Mutating an antibody Fv against a Macrococcus nuclear transport factor 2 family protein

The target was a nuclear transport factor 2 family protein from Macrococcus.

Target sequence: MDAPEKEIYYVYKSLCESLINEDLKELDRLFMNGSNIADLTGYKLSKKELLEAIQNQDVKYFKMREEAIEILVKEKLATVIAYNIVDANLQGYRNKWRIKSRLSLVKFEEEWEISHLDISTYKKL

Starting Fv: VH: QVQLQQSGPELVRPGVSVKISCKGSGYTFTHHFMHWVKQSHAESLEWIGVIAVKSGETNYNQKFKDKATMTVDISSSTAYLELARLTSEDSAIYYCARSDLDSDAFAYWGQGTLVTVSS VL: DIVMTQTPKFLLVSAGDKVTITCKASQSVDDLLTWYQQKPGQSPKLLIYYADNRYTGVPDRFTGSGYGTDFTFTISTVQAEDLAVYFCQQGYSDTDTFGGGTKVEIK

A model of the two together, with the target as the first chain:
């Protein structure tokens, strides 16, 4: 990976680690204030709704195992497509979920922030 | 500059096995899945399976489960397809293909490896 | 397995003609339908993904449409360089399957 891609990869890893550690302060920093998170049903959460869901234990992340990742960087915009096996409890259902994540990132005031996160499932390997 | 370079043509006798290689360059090898596809003739493409390069986990087309074995060598950035107990029906061009993760489609293909099983 | 029935099997057309190829799935594949072009002696080349999205660098004369079971691929104004076999592929099920191909020849 080149230097811009490595920078984005570290933001992505910070997201993953912050979800597992329930680091609400870091999650608040990583997401733009106007950001959207589309969940598996297509419902769009705000950043605040995501942080509340974690705080309320409506969602809990235990482990993420990266299977594949693609990083595209173009000046102040970036896209991450990541395939993970996610051990998580999602609204009472603990499972190893196959999660495809699409992150949109924008460089604002010399920092990369997540403007949109879209998650879906991918088929069994 | 993503490139998939396959090993050269194979002429083999029935009943033996062959191992085809596919070397990936121009990208981080462990970040992507690798697929294998059989082409028996100009109008016949069959998906053999996929390997998750980072984990080594595989999913095979049931038709090929007893015929094909997919492996990877991360240190050499090379994927392998081994075909066992060859018959004339295994004579084909074999491709490796890498998906583009956003499109979920086979954006990159090797040049193909011709396997000919003599009678 | 999901059977992909591709029609027609063969087209002979003149340069400038419109080419239409259809692909029918035996059950719904949503929009997880891909089109490839394979020129003589070459590997397949990705043209269309998710039924109607052109891959980077693909000319706008190539289009796709459809959802569920019925899919259409079109070359609006065929050129001599479009001589190839065209394949659809579904990626919905655990086992990917291809259509039987359509050979396009130019007079």
């Amino acid at each position: 990976m080149d230097a811009p891609e490595k920078e984005i990869y570290y933001v992505y890893k910070s997201l993953c680690e912050s979800l597992i550690n329930e680091d609400l302060k870091e999650l608040d920093r990583l997401f733009m204030n106007g950001s959207n998170i589309a969940d598996l049903t297509g419902y769009k959460l705000s950043k605040k709704e995501l942080l509340e869901a974690i705080q309320n234990q409506d969602v809990k992340y235990f482990k993420m195992r990266e299977e594949a990742i693609e990083i595209l960087v173009k000046e102040k915009l970036a896209t991450v497509i990541a395939y993970n096996i996610v051990d998580a409890n999602l609204q009472g259902y603990r499972n190893k979920w196959r999660i495809k994540s699409r992150l949109s990132l924008v460089k604002f005031e010399e920092e990369w922030e997540i403007s949109h996160l879209d998650i879906s499932t991918y088929k069994k390997l | 500059q993503v490139q998939l370079q396959q090993s050269g043509p194979e002429l083999v006798r029935p009943g033996v096995s062959v191992k085809i290689s596919c070397k990936g360059s121009g990208y981080t090898f462990t970040h992507h899945f690798m697929h294998w596809v059989k082409q028996s003739h100009a109008e016949s493409l069959e998906w053999i399976g996929v390997i998750a390069v980072k984990s080594g986990e595989t999913n095979y087309n049931q038709k090929f489960k007893d015929k094909a074995t997919m492996t990877v060598d991360i240190s050499s950035s090379t994927a392998y397809l081994e075909l066992a107990r060859l018959t004339s029906e295994d004579s084909a061009i074999y491709y490796c293909a890498r998906s583009d993760l956003d499109s979920d489609a086979f954006a990159y293909w090797g040049q193909g490896t011709l396997v000919t099983v003599s009678s | 397995d999901i059977v992909m029935t591709q029609t027609p099997k063969f087209l002979l057309v003149s340069a400038g003609d419109k080419v239409t190829i259809t692909c029918k799935a035996s059950q719904s594949v949503d929009d997880l339908l891909t089109w490839y072009q394979q020129k003589p002696g070459q590997s397949p080349k990705l043209l269309i993904y998710y039924a109607d999205n052109r891959y980077t660098g693909v000319p706008d004369r190539f289009t796709g449409s459809g959802y569920g079971t019925d899919f259409t691929f079109t070359i609006s104004t065929v050129q001599a360089e479009d001589l190839a076999v065209y394949f659809c592929q579904q990626g919905y099920s655990d086992t990917d399957t291809f259509g039987g191909g359509t050979k396009v020849e130019i007079k």

The structures here were modeled, so every effect on binding should be read as a prediction rather than a measurement.

The first variant, VH D100L (numbered sequentially along each chain), was expected to reduce affinity sharply. In the parent, the best design so far, this CDR-H3 aspartate sat near the like charge of the target's Glu70. Leucine removed that apparent repulsion, yet the variant could not be placed reliably on the target. The contacts did not explain why, though Asp100 may have helped shape its loop.

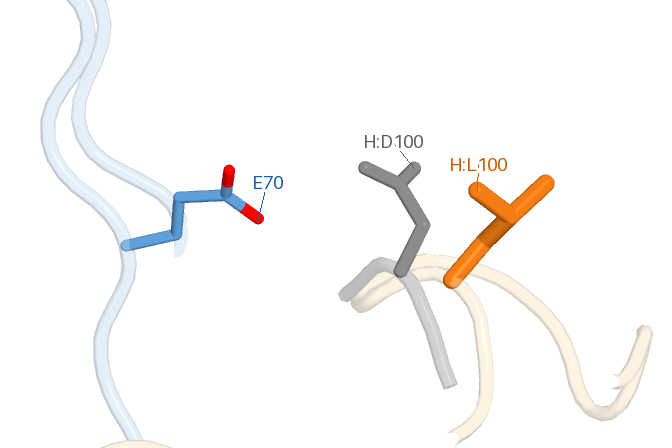
VH D100L beside the target's Glu70, with the old side chain in gray, the new one in orange and target residues in blue. Throughout, dashed lines are the polar contacts of just the one model drawn; the discussion ignores those that don't recur across predictions.

VH D102E, also in CDR-H3, was expected to reduce affinity. Asp102 packed against the target's Ile81, formed a salt bridge with Arg102 and hydrogen-bonded through its backbone to Lys100. Glutamate kept the salt bridge but lost the other contacts, its backbone bonding to Glu70 instead. The charge still suited the site, so the extra methylene probably disturbed the fit.

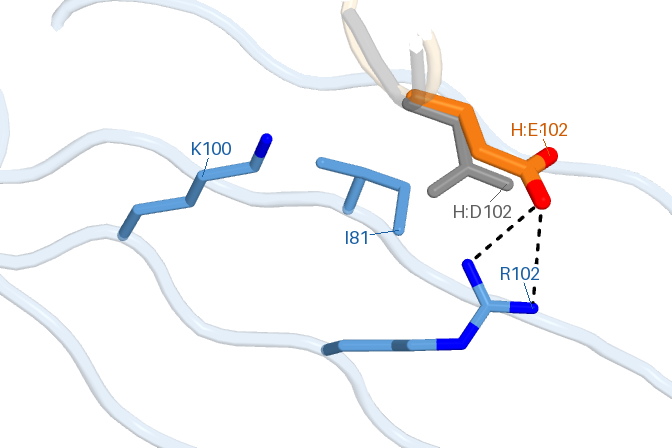
VH D102E with the target's Ile81, Lys100 and Arg102.

For VH L101I, a large drop in affinity was predicted. Leu101 of CDR-H3 lay against the target's Ala68, Ile69, Glu70, Ile81 and Tyr83, while its backbone made hydrogen bonds to Glu70, Tyr83 and Lys100. With isoleucine, no dependable binding mode emerged. The two residues are equally large, but isoleucine branches closer to the backbone, which suggested that shape mattered here.

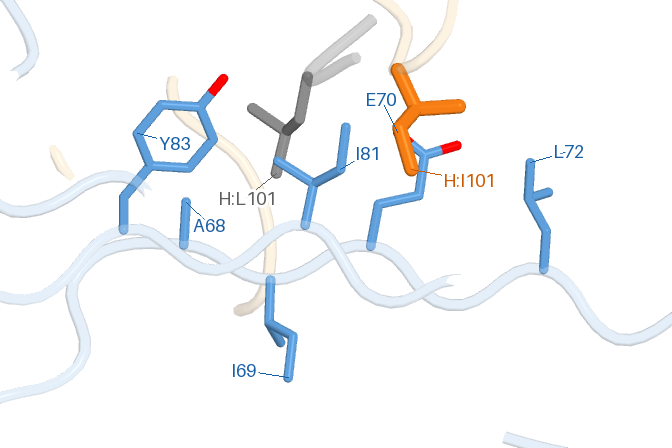
VH L101I with the target's Ala68, Ile69, Glu70, Leu72, Ile81 and Tyr83.

VH D102N was expected to reduce affinity greatly. Asparagine is nearly the shape of aspartate but is neutral, so it could not reproduce the salt bridge to the target's Arg102, and the modeled complex became uncertain. Since glutamate had cost less, charge seemed more important at this position than exact length.

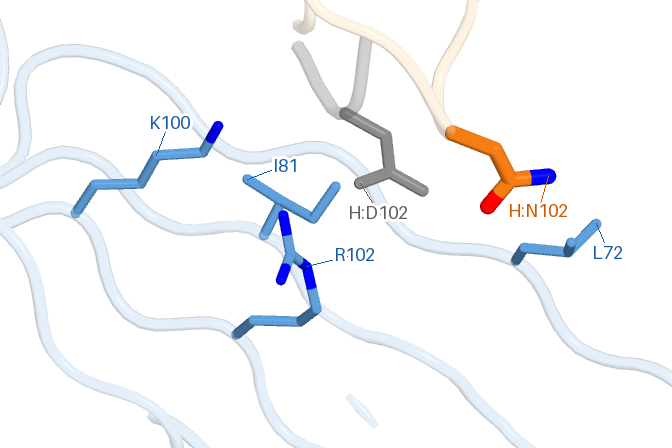
VH D102N with the target's Leu72, Ile81, Lys100 and Arg102.

A steep loss of affinity was also predicted for VH K54Y in CDR-H2. The parent's lysine formed a salt bridge with the target's Glu66, whereas the tyrosine variant had no convincing bound arrangement. A bulky neutral ring was probably a poor substitute for a flexible positive side chain beside the acidic Glu66 and Glu67.

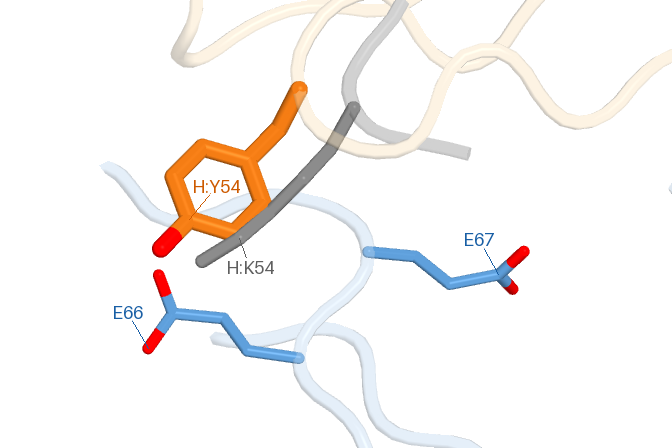
VH K54Y with the target's Glu66 and Glu67.

VH V50L was expected to reduce affinity. This CDR-H2 valine rested on the target's terminal Leu125, and leucine reached Lys124 as well. VH Ser55 gained a hydrogen bond to Glu67, VL Asp94 packed on Lys123, and VL Asp96 gained a salt bridge to Lys124. However, VH Asn59 lost Leu125, and the backbones of VL Gly91 and Ser93 lost their hydrogen bonds to Lys123. The larger side chain apparently shifted the target's tail, at a cost the new contacts did not repay.

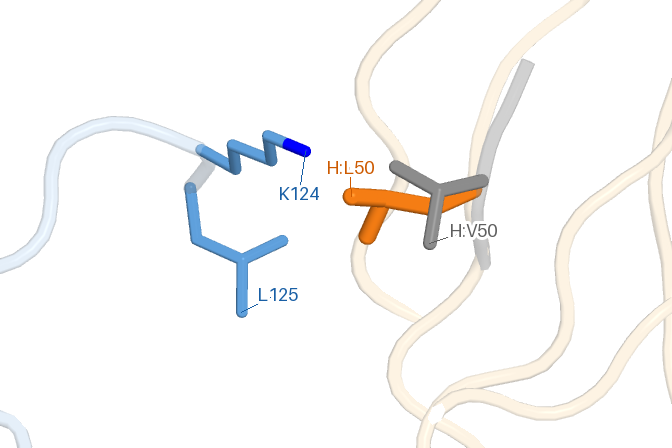
VH V50L with the target's Lys124 and Leu125.

VH D104E, in CDR-H3, was expected to enhance affinity. Aspartate had made a hydrogen bond to the target's Tyr83, and glutamate exchanged it for a salt bridge with Lys100. The same lengthening that had been unfavorable at VH position 102 seemed here to bring the carboxylate within reach of a positive partner. This variant became the parent.

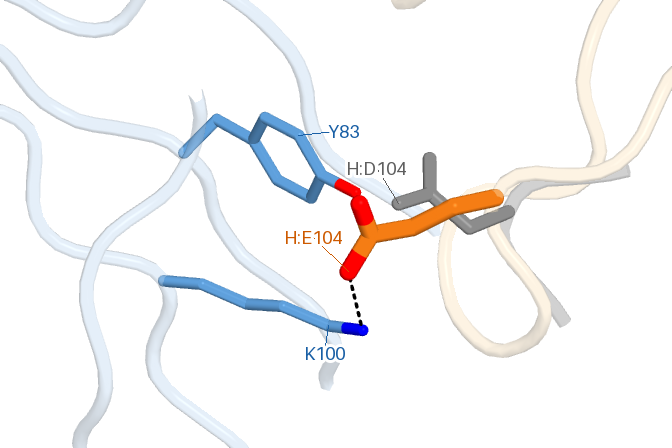
VH D104E with the target's Tyr83 and Lys100.

With VH F33I, predicted affinity fell far below that of the new parent. The CDR-H1 phenylalanine lay against the target's Glu67, Ala68 and Tyr83, and replacing it left the Fv's position on the target in doubt. Isoleucine is hydrophobic too, but presumably could not cover the same surface as a flat ring.

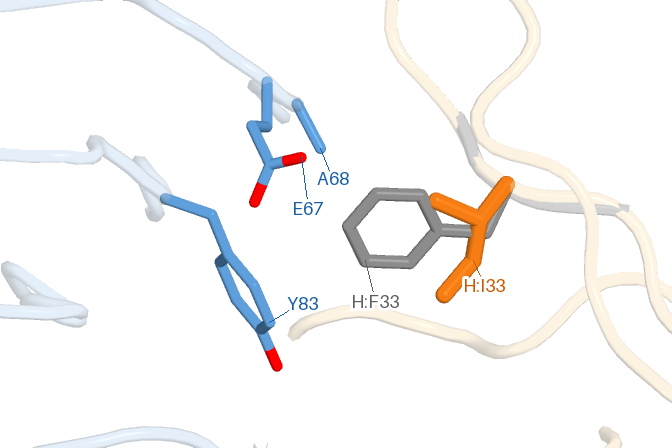
VH F33I, overlaid on the parent's pose, with the target's Glu67, Ala68 and Tyr83.

VH F33Y was expected to leave affinity essentially unchanged. Tyrosine kept the packing on the target's Ala68 and Tyr83 and traded Glu67 for Leu125, while VH Ala52 gained contact with Leu125 and VH Lys54 with Glu66. The ring appeared to be what counted, and the added hydroxyl brought no clear benefit. The parent kept its phenylalanine.

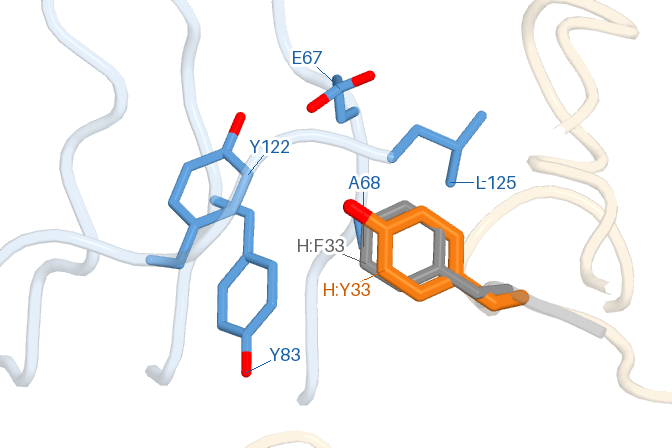
VH F33Y with the target's Glu67, Ala68, Tyr83, Tyr122 and Leu125.

In CDR-L3, VL Y92W made little difference to predicted affinity. Tyrosine only grazed the target's Lys123, and tryptophan did no more. A larger ring probably had little to offer so far out on the edge of the interface, and the mutation was not retained.

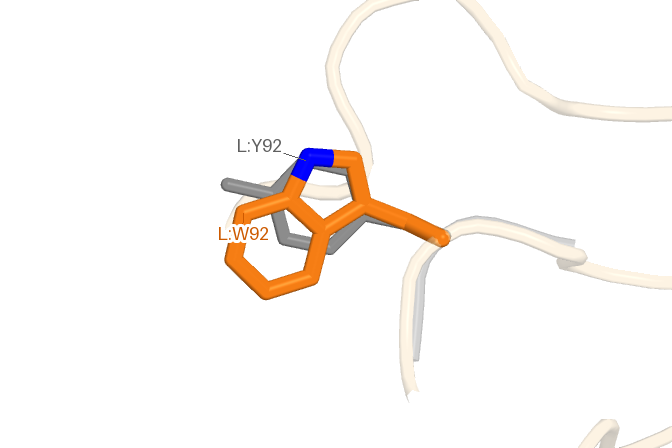
VL Y92W, with no target residue near enough to be drawn.

The charge reversal VH E104R was expected to reduce affinity. Arginine found a hydrogen bond to the backbone of the target's Thr121, but it replaced the salt bridge to Lys100 with two positive charges side by side. VL Tyr50 also lost its hydrogen bond to Lys100, and VH Arg98 its salt bridge to Glu70. This supported the idea that position 104 benefited from complementing the lysine's charge.

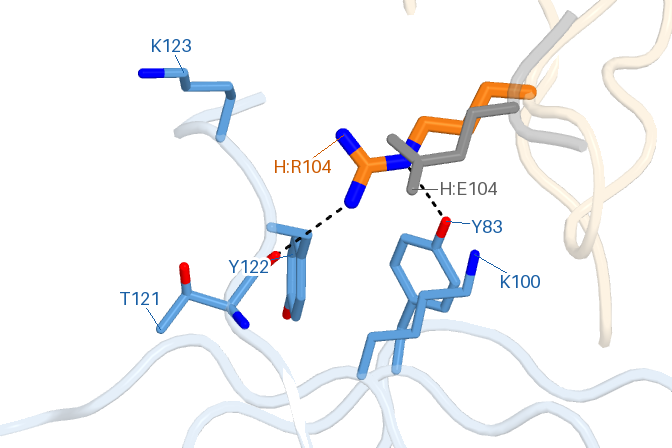
VH E104R with the target's Tyr83, Lys100, Thr121, Tyr122 and Lys123.

No appreciable change in affinity was predicted for VL D94E. This CDR-L3 aspartate made only glancing contact with the target's Lys123 and Lys124. Glutamate packed against Lys124 but formed no salt bridge, which may be why the extra reach gained nothing. The parent stayed as it was.

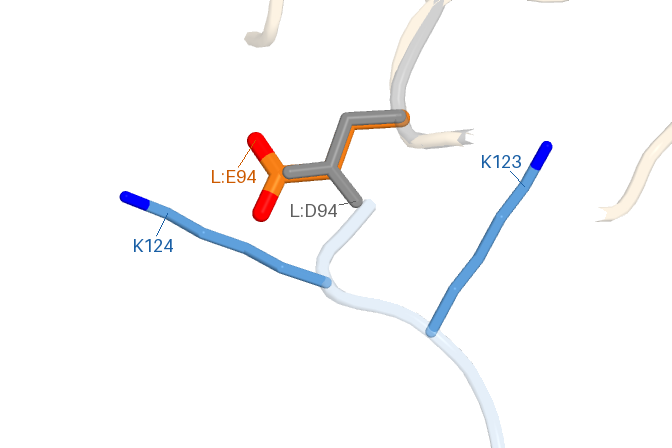
VL D94E with the target's Lys123 and Lys124.

VH L101Y was expected to reduce affinity severely. Where leucine had nestled among the target's Ala68, Ile69, Glu70, Ile81 and Tyr83, tyrosine yielded no credible complex. Its ring may have been too large for the space. Together with the isoleucine result, this pointed to a site closely matched to leucine.

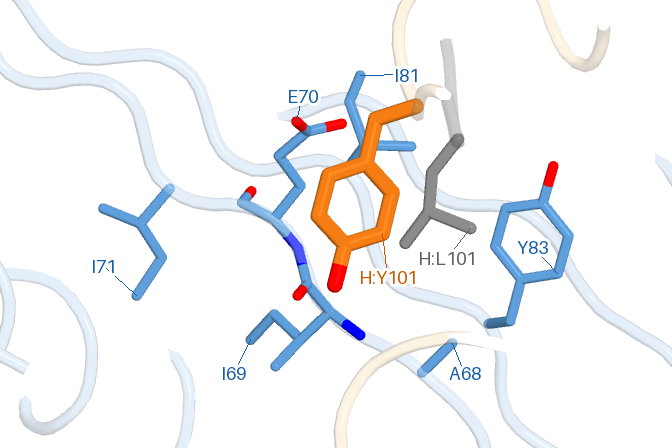
VH L101Y, overlaid on the parent's pose, with the target's Ala68, Ile69, Glu70, Ile71, Ile81 and Tyr83.

The CDR-H2 mutation VH A52T was expected to enhance affinity. Alanine had scarcely reached the target's Glu67 and Leu125, whereas threonine packed against Glu67. VH Lys54 added packing to its salt bridge with Glu66, although VH Asn59 lost contact with Leu125. A slightly larger, polar side chain likely filled a gap beside the acidic strand. This variant, which also carried VH D104E, became the parent.

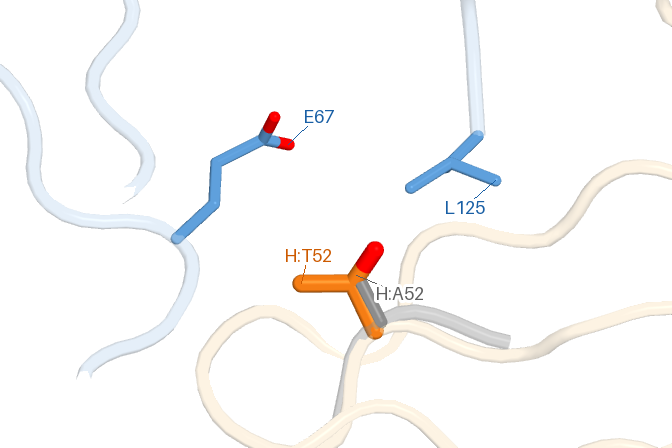
VH A52T with the target's Glu67 and Leu125.

Predicted affinity stayed about level with VL G91N. The CDR-L3 glycine hydrogen-bonded to the target's Lys123 through its backbone, and asparagine did the same. Because that bond needed no side chain, the substitution plausibly neither helped nor hindered it. Glycine was kept.

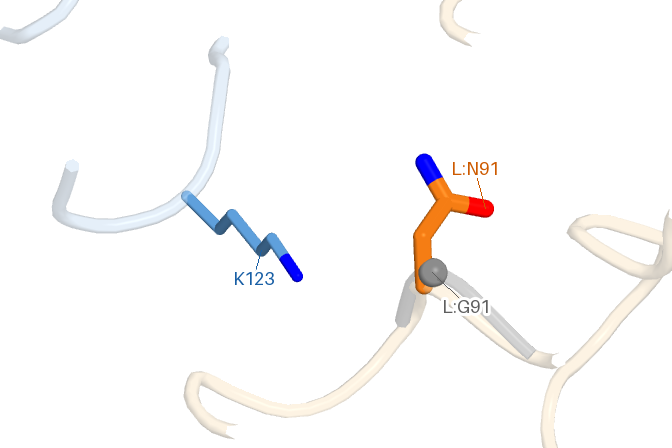
VL G91N with the target's Lys123.

VH D102G was expected to reduce affinity by a wide margin. Gone were the salt bridge to the target's Arg102, the packing on Ile81 and the backbone bond to Lys100, leaving a new backbone bond to Glu70. The losses spread along CDR-H3: VH Leu101 gave up its backbone bonds to Tyr83 and Lys100, and VH Arg98 its salt bridge to Glu70. Aspartate thus seemed to hold the loop in place as well as supply a charge.

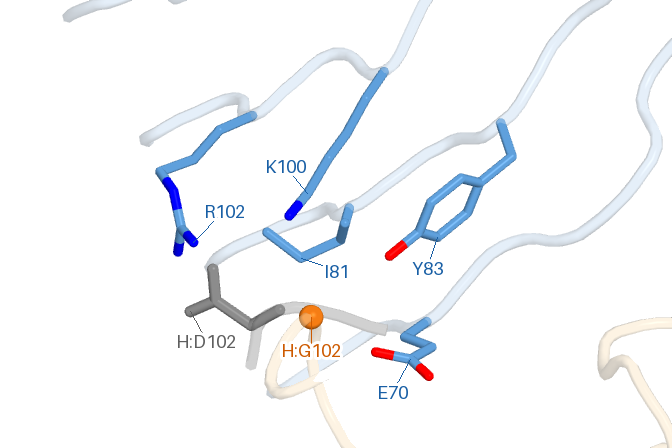
VH D102G with the target's Glu70, Ile81, Tyr83, Lys100 and Arg102.

For VH F33L, the prediction was a major loss of affinity. In this parent, Phe33 packed against the target's Glu67, Ala68, Tyr83 and Leu125, while the leucine variant could not be positioned with any certainty. With isoleucine similarly costly and tyrosine tolerated, the position appeared to need an aromatic ring.

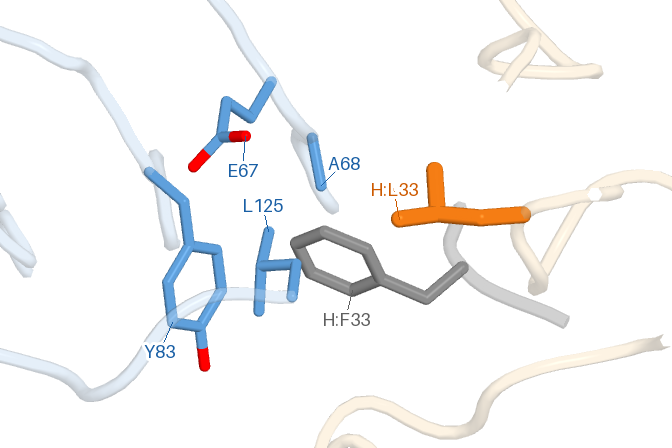
VH F33L with the target's Glu67, Ala68, Tyr83 and Leu125.

The best design overall carried VH D104E and VH A52T, with VL unchanged. Its interface was modeled with confidence, and it was expected to enhance affinity greatly relative to the starting Fv.

Final Fv: VH: QVQLQQSGPELVRPGVSVKISCKGSGYTFTHHFMHWVKQSHAESLEWIGVITVKSGETNYNQKFKDKATMTVDISSSTAYLELARLTSEDSAIYYCARSDLDSEAFAYWGQGTLVTVSS VL: DIVMTQTPKFLLVSAGDKVTITCKASQSVDDLLTWYQQKPGQSPKLLIYYADNRYTGVPDRFTGSGYGTDFTFTISTVQAEDLAVYFCQQGYSDTDTFGGGTKVEIK

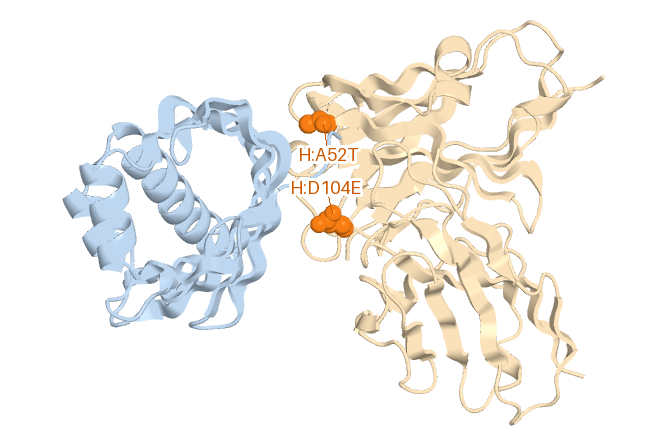
The final complex, with the target in pale blue, the Fv in pale orange and the side chains of VH Thr52 and Glu104 as orange spheres.

Overall, the predictions favored a binder that covered the target's strand residues Ala68, Ile81 and Tyr83 with well-fitted side chains: leucine at VH 101 and an aromatic ring at VH 33. Around that core they favored complementary charges, with a short acid at VH 102 for the target's Arg102, the longer glutamate at VH 104 for Lys100, and lysine at VH 54 for Glu66. Threonine at VH 52 suited the space beside Glu67, and valine at VH 50 suited Leu125.

Other contacts in the final model went untested by direct mutation. VH His31 paired backbone to backbone with the target's Ile69, while VH Glu57, VH Arg98 and VL Asp96 formed salt bridges with Arg65, Glu70 and Lys123, respectively. The substitutions tried at VL 91, 92 and 94 offered no predicted gain.

The predictions argued against reshaping VH Leu101, removing the ring at VH 33, neutralizing or lengthening VH Asp102, replacing VH Lys54 with tyrosine, crowding the target's tail from VH 50, or placing a positive charge beside its Lys100. They also favored keeping VH Asp100 over leucine, despite the like charge of the target's Glu70 nearby.